A helical minibinder against a RelE/ParE family toxin

The target is a type II toxin-antitoxin system RelE/ParE family toxin from Phyllobacteriaceae: MKTSLSPAALADLAEILKLLATESPSAARGFRERFRNVRTLLANYPAVGRQTDDPSLRCVNPGRYPYLVFFEVVGTQVVIMRIMHGARDPRSMPATPS

The starting binder has 73 residues: MKKEFKKLVKKIEKALKKLEKKGKGKRVQPLVYAFDFLKEIAKEYEDNEADMKIFISLLEFFLEKLEKALKKQ

This is the structural model for those sequences.
């Protein structure tokens, strides 16, 4: 499967790269490497991660990394919808009553 | 937008070379990693004008940081 980034995810990535440009070299290298690994993982195993409260949206936390990657499977493609900086667990976010 | 992107990349590369000559390369090492990653990702989206605007804005941010570093000391 191919992976791509939505416009929102590209904007998220741009903000992350702004932060990393002023942090340690290890933080910047670590993000690049782990993001590449996530894209490969999703391309090969799009059923990984956990379902969010949005049934079309899944989330993966690549190891002990502080970024959460939210994605959807659209046809034969995986679309990364958001990349959130921080250790926010989707289960701790306010959810729509259902 | 490819022309503007390439122009900014060249400006950033020139600024990085100047910083290395002044012995300041380590001060901007995190930016170099972020810049290299930006270049890698941007290749996948170079035909989309809205995506290229995001990348150009980020390159302008990088260049501003490098120019400030060149003026310090």
């Amino acid at each position: 499967m191919k992976t791509s980034l939505s416009p929102a995810a590209l904007a998220d990535l741009a903000e992350i790269l702004k932060l990393l440009a002023t942090e340690s070299p290890s933080a910047a290298r670590g993000f690049r490497e782990r993001f590449r690994n996530v894209r490969t993982l999703l391309a090969n195993y799009p059923a990984v991660g956990r379902q969010t409260d949005d049934p079309s949206l899944r989330c993966v936390n690549p190891g002990r990394y502080p970024y959460l990657v939210f994605f959807e499977v659209v046809g034969t493609q995986v679309v990364i919808m958001r990349i959130m900086h921080g250790a926010r667990d989707p289960r701790s976010m306010p959810a729509t009553p259902s | 937008m490819k022309k503007e992107f390439k122009k900014l990349v060249k400006k950033i590369e020139k600024a990085l070379k100047k910083l290395e000559k002044k012995g300041k390369g380590k001060r901007v090492q995190p930016l170099v990693y972020a810049f290299d990653f930006l270049k890698e990702i941007a290749k996948e989206y170079e035909d989309n004008e809205a995506d290229m605007k995001i990348f150009i804005s980020l390159l302008e941010f990088f260049l501003e940081k490098l120019e400030k570093a060149l003026k310090k000391q």

The site is largely helical. Target Leu10, Leu13, Ala14, Leu17 and Ala21 form a nonpolar strip, with a strand bearing Leu5 at one end and Pro25 at the other. Alongside runs a basic edge of Arg29, Arg32, Arg36 and Arg39. The binder meets this surface with its second and third helices. All structures and binding outcomes here are computed predictions, not measurements. Each trial modifies the best design so far, the incumbent, and is compared with it.

In the first trial, with isoleucine in place of Tyr33, the binder is predicted to bind more strongly. The tyrosine rests against target Pro25 and Arg29 and hydrogen bonds to the arginine. Isoleucine gives up that bond, keeps both neighbours and also reaches target Ala28, which suggests that compact nonpolar packing is worth more here than the polar link. The substitution is carried forward.

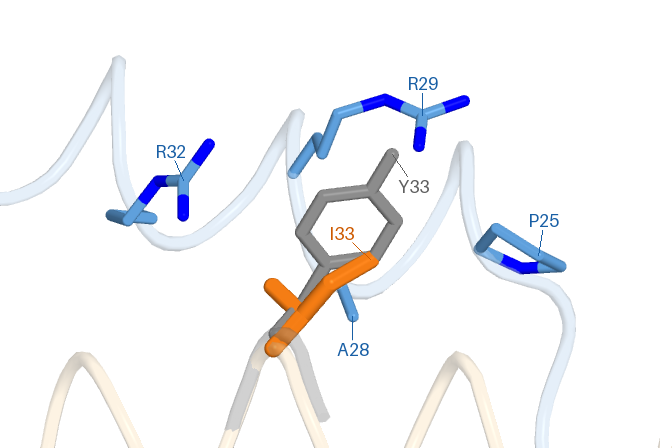
Isoleucine in place of binder Tyr33, with the old side chain gray, the new one orange, and target Pro25, Ala28, Arg29 and Arg32 blue. These views use one predicted model apiece and draw its polar contacts as dashes; the text follows the consensus of the predictions, so the two can differ.

With phenylalanine in place of Leu31 and lysine in place of Ile33, the modelled binder appears to hold far less tightly. In the incumbent, Leu31 touches target Ala21 and shares a backbone hydrogen bond with it, while Ile33 lies against target Arg29. The variant cannot be placed reliably. A crowded ring or a positive charge beside the arginine could be responsible, and neither substitution is kept.

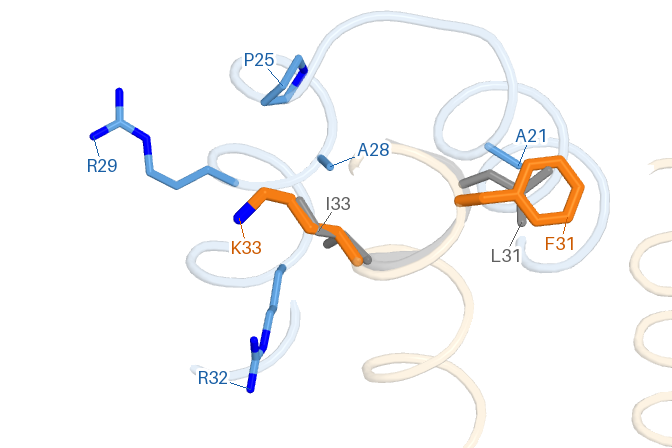
Phenylalanine and lysine in place of binder Leu31 and Ile33, with target Ala21, Pro25, Ala28, Arg29 and Arg32.

The interface with glutamine in place of binder Phe61 is predicted to be much less stable. The ring lies against target Lys18, and without it no dependable binding arrangement emerges. Lysine has a long hydrocarbon stem, which a polar amide probably covers less well than an aromatic face does.

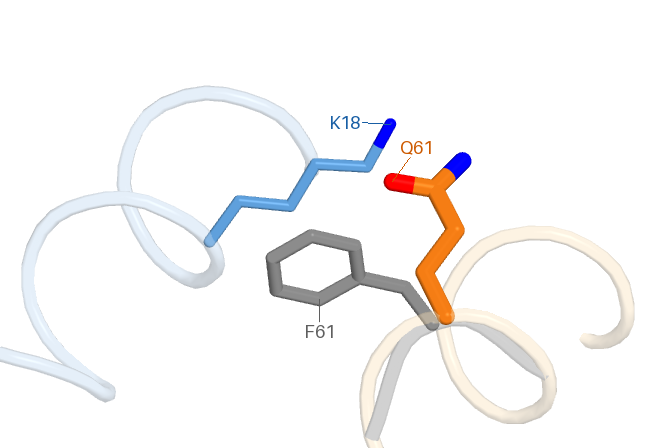
Glutamine in place of binder Phe61, overlaid on the incumbent's pose beside target Lys18.

If the binder takes glutamine in place of Ala34 and leucine in place of Phe61, it is expected to bind far less strongly. Ala34 fits against target Leu17 and Ala21, where an amide may be hard to bury, and leucine offers target Lys18 no flat ring. The variant's position is uncertain, and the two effects cannot be separated.

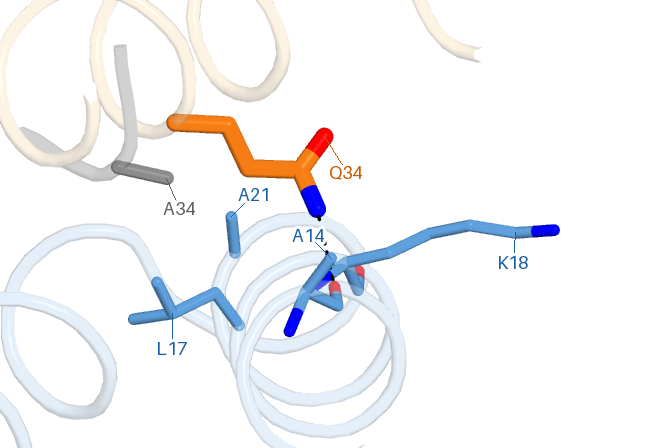
Glutamine in place of binder Ala34, with target Ala14, Leu17, Lys18 and Ala21.

With histidine in place of Leu31 and proline in place of Ile33, the binder's predicted grip is far weaker. The original residues cover target Ala21 and the patch around Pro25, and their replacements yield no trustworthy geometry. Proline may distort the binder's helix, while histidine brings polarity to a nonpolar contact.

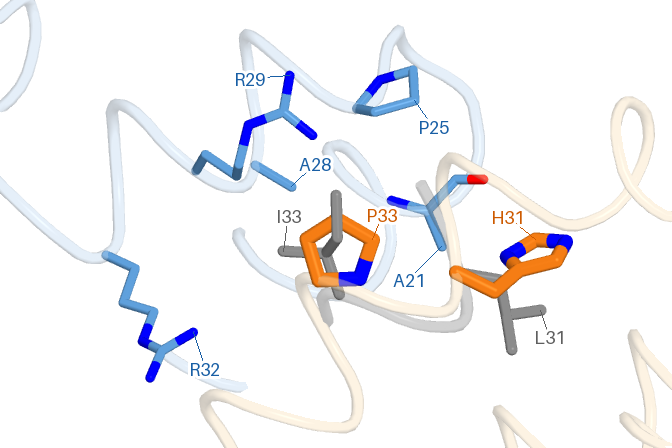
Histidine and proline in place of binder Leu31 and Ile33, with target Ala21, Pro25, Ala28, Arg29 and Arg32.

The computed interface with aspartate in place of binder Glu44 is plausibly about as stable as before. Both acids form a salt bridge with target Arg39, whose flexible side chain can presumably accommodate a shorter partner. With no clear gain, the incumbent keeps glutamate.

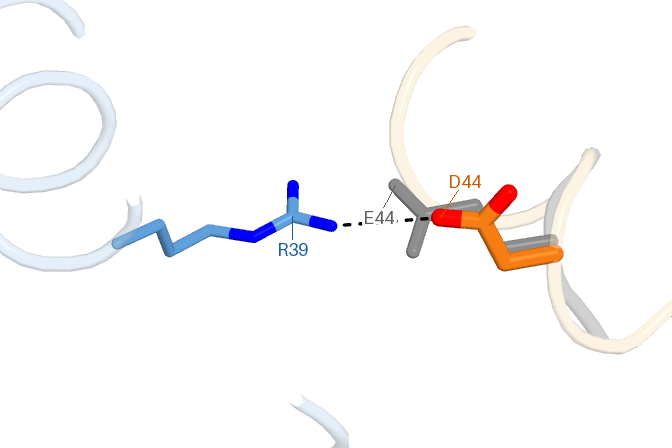
Aspartate in place of binder Glu44, with target Arg39.

Given histidine in place of Glu44 and serine in place of Phe61, the binder is predicted to bind much less strongly. The pair removes both the acid that meets target Arg39 and the ring that meets target Lys18, and no reliable complex results. Since replacing Phe61 alone has already proved costly in prediction, the loss cannot simply be assigned to histidine.

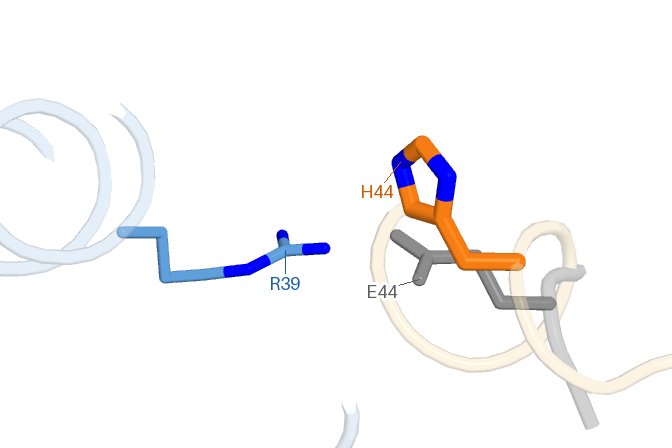
Histidine in place of binder Glu44, with target Arg39.

With methionine in place of both Gln29 and Phe55, the modelled binder appears to bind about as tightly. Met29 inherits the contact with target Pro25, and Met55 that with target Leu10. Nearby, binder Ile54 gains target Ala11 while binder Tyr45 loses target Leu10. The flexible side chains seem to redistribute the packing without improving it, and the incumbent stands.

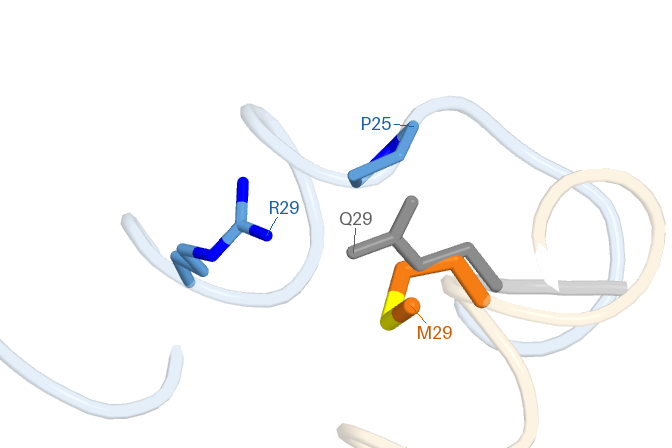
Methionine in place of binder Gln29, with target Pro25 and Arg29.

The interface with asparagine in place of binder Phe61 is computed to be far less stable. The ring on target Lys18 is gone, and the binder has no well-defined placement. Together with the glutamine result, this suggests that an amide of either length is a poor stand-in for a broad nonpolar surface.

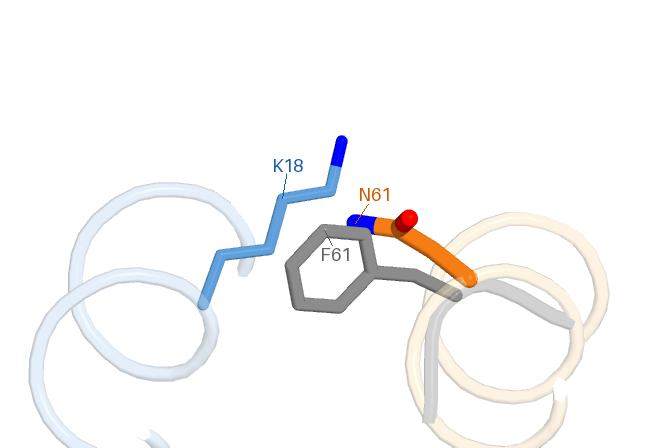
Asparagine in place of binder Phe61, overlaid on the incumbent's pose beside target Lys18.

If the binder carries leucine in place of Pro30, it is expected to bind far less strongly. Proline nestles against target Ala21, Glu23, Ser24 and Pro25, where the chain turns between helices. The leucine variant gives no dependable contacts to inspect, but its projecting side chain may not fit where the compact ring does.

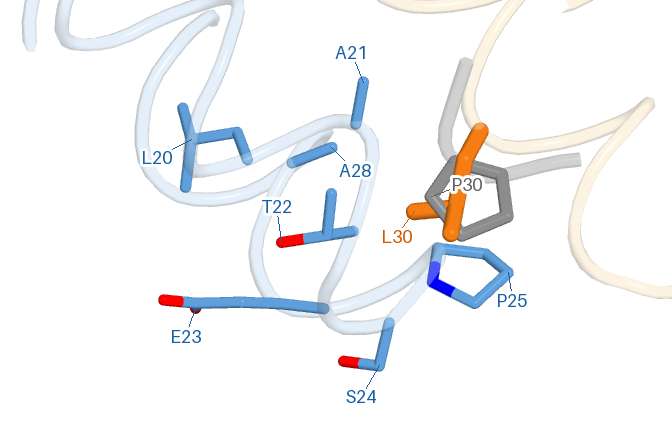
Leucine in place of binder Pro30, with target Leu20 through Pro25 and Ala28.

With asparagine in place of Leu31, the binder appears in prediction to bind much less tightly. Asparagine still touches target Ala21, but the backbone hydrogen bond to that residue disappears, as does the contact binder Ala34 makes with it. Leucine probably helps seat this stretch of helix, showing how a side chain can support a bond made by the main chain.

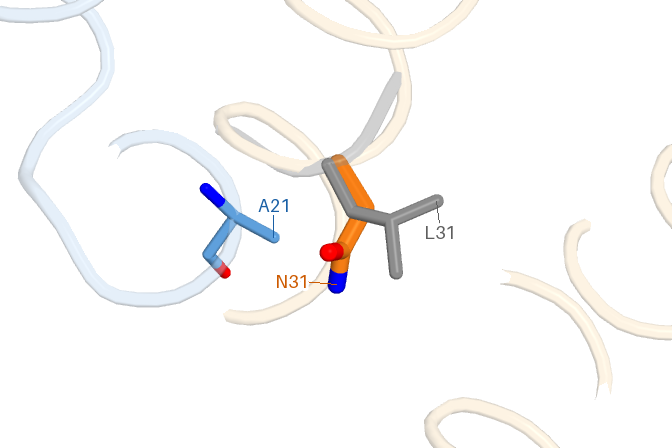
Asparagine in place of binder Leu31, with target Ala21.

The modelled interface with tyrosine in place of binder Leu31 and valine in place of Ile54 is far less stable. The positions keep their respective partners, target Ala21 and Leu10, but binder Ala34 loses target Leu17. A larger ring or a shorter branch might disturb the fit, although so modest a change in contacts does not fully explain the loss.

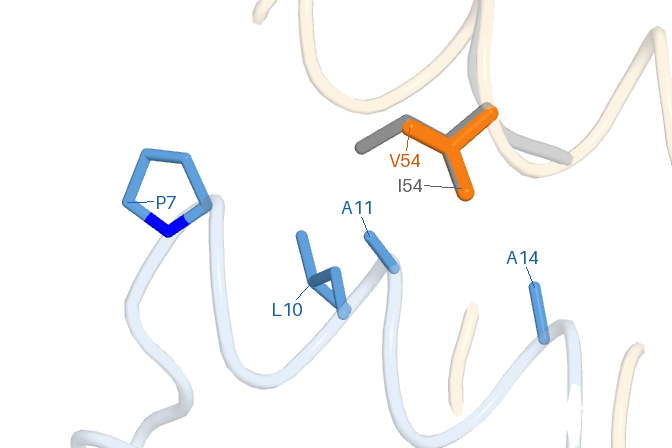
Valine in place of binder Ile54, with target Pro7, Leu10, Ala11 and Ala14.

Given methionine in place of both Ala34 and Phe37, the binder is predicted to bind more strongly. Where alanine touches target Leu17 and Ala21, Met34 extends across Ala14, Leu17 and Lys18. Where phenylalanine meets target Phe31, Arg32 and Phe35, Met37 lies among Leu17, Ala28, Arg29 and Arg32.

The binder also shifts on the site. Its Pro30 exchanges target Glu23 and Ser24 for Thr22, its Leu31 gains target Lys18, its Ile33 gains target Ala21, and its Gln29 leaves target Pro25. Flexible nonpolar chains converging on target Leu17 may allow a closer fit, though neither can be credited alone. Both join Ile33 in the new incumbent.

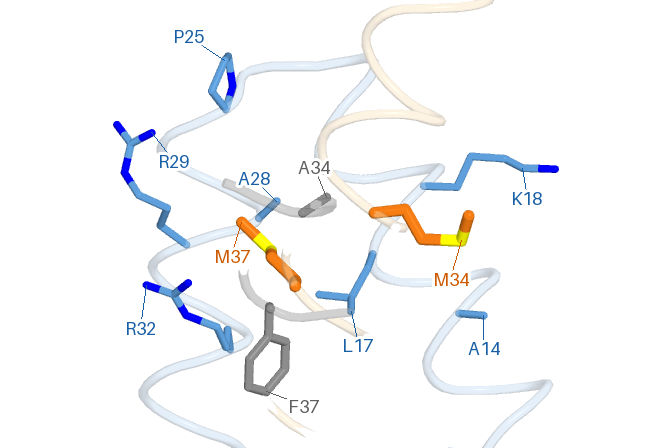
Methionines in place of binder Ala34 and Phe37, with target Ala14, Leu17, Lys18, Ala28, Arg29 and Arg32.

With glutamate in place of Leu58, the binder's predicted hold is far weaker. Either side chain lies against target Leu10 and Ala11, so the likely cost is stripping water from a carboxylate beside residues that cannot balance its charge. New packing of binder Glu44 and Tyr45 against target Arg39 does not compensate.

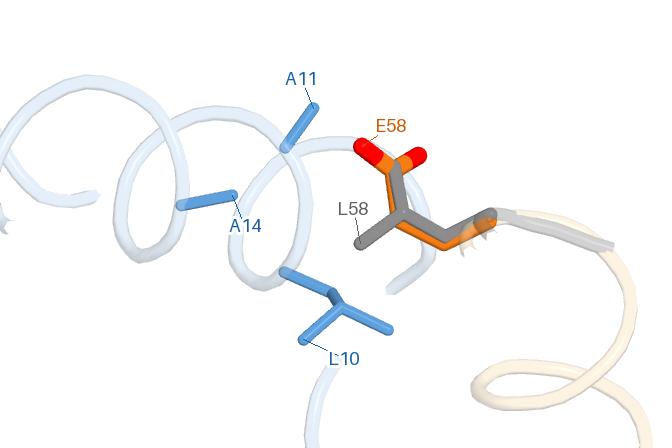
Glutamate in place of binder Leu58, with target Leu10, Ala11 and Ala14.

The interface with glutamate in place of binder Ala50 and leucine in place of Phe55 is predicted to be much less stable. Position 50 has no persistent target contact in either form, position 55 stays on target Leu10, and binder Ile41 gains target Leu13. These contacts do not account for the decline.

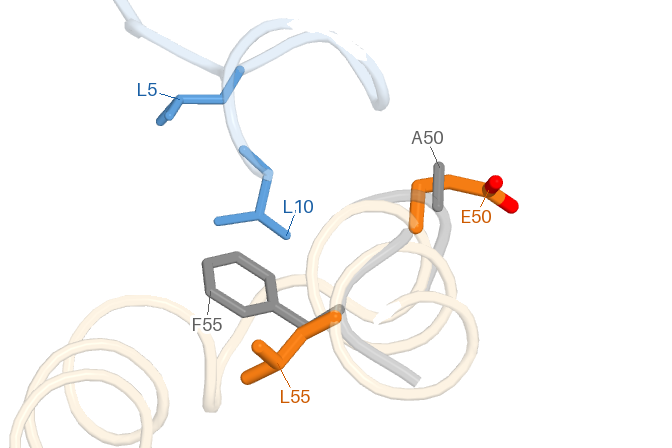
Glutamate and leucine in place of binder Ala50 and Phe55, with target Leu5 and Leu10.

If the binder takes only leucine in place of Phe55, it is expected to bind far less strongly. This substitution therefore suffices for a large loss without Glu50. The contact with target Leu10 persists, leaving the cause unclear. Methionine is tolerated here in an earlier pair, before the binder shifts, so reach or shape may matter more than aromatic character.

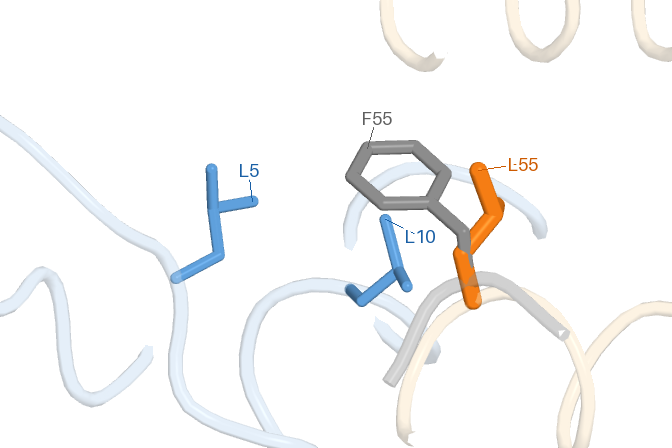
Leucine in place of binder Phe55, with target Leu5 and Leu10.

With tyrosine in place of Leu38 and tryptophan in place of Glu40, the modelled binder appears to bind far less tightly. Leu38 covers target Leu13 and Ala14, whereas tyrosine moves to Leu17. Glu40 forms salt bridges with target Arg32 and Arg36, whereas tryptophan merely leans on Arg36. The binder slips toward its earlier contacts around target Glu23 to Pro25, and its Pro30, Leu31 and Ile33 lose target Thr22, Lys18 and Ala21, respectively. Added bulk and lost charge pairing may both contribute.

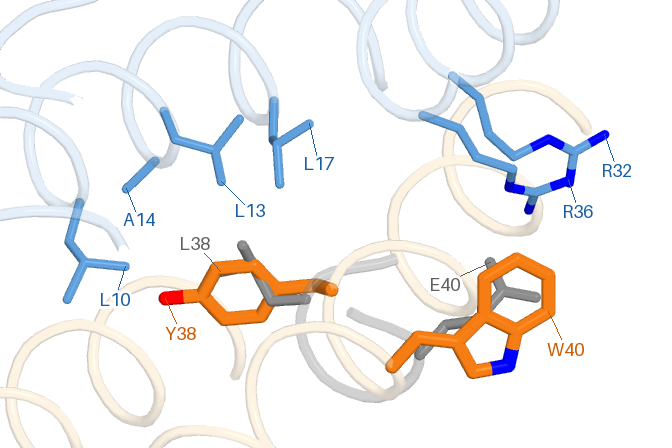
Tyrosine and tryptophan in place of binder Leu38 and Glu40, with target Leu13, Ala14, Leu17, Arg32 and Arg36.

The best design overall carries Ile33, Met34 and Met37, and is predicted to bind far more strongly than the starting binder: MKKEFKKLVKKIEKALKKLEKKGKGKRVQPLVIMFDMLKEIAKEYEDNEADMKIFISLLEFFLEKLEKALKKQ

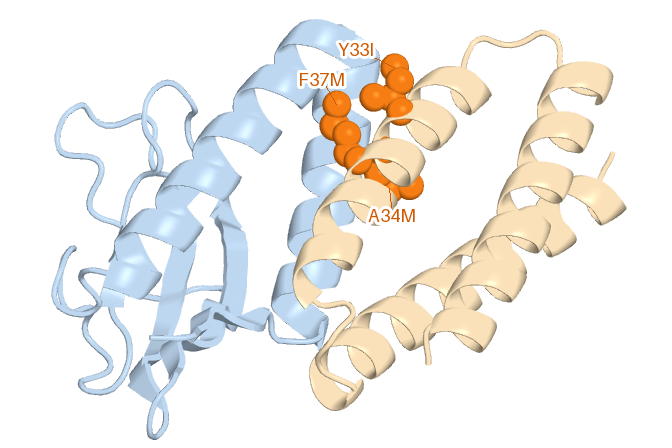
The final complex, with the target pale blue, the binder pale orange and the side chains that differ from the start as orange spheres.

The predictions favor a binder that covers the target's nonpolar strip with well-fitted nonpolar side chains. At the centre, they favor binder Met34 and Met37 together around target Leu17, with binder Leu38 over target Leu13 and Ala14. Toward the target's turn, they favor a compact Pro30, leucine at 31 and isoleucine rather than tyrosine at 33. At the other end, binder Ile54, Phe55 and Leu58 surround target Leu10, and binder Tyr45 meets target Leu5. Acids suit positions 40 and 44, facing target Arg32, Arg36 and Arg39, and either acid serves at 44 in the earlier pose.

The predictions disfavor leucine at binder position 30 or 55, asparagine at 31 and glutamate at 58. They also disfavor an amide at 61, although that evidence predates the shift and Phe61 is not among the final contacts. Rings at 31, lysine or proline at 33, glutamine at 34, and large aromatics at 38 and 40 warrant more tentative caution, since each is tried only alongside another substitution.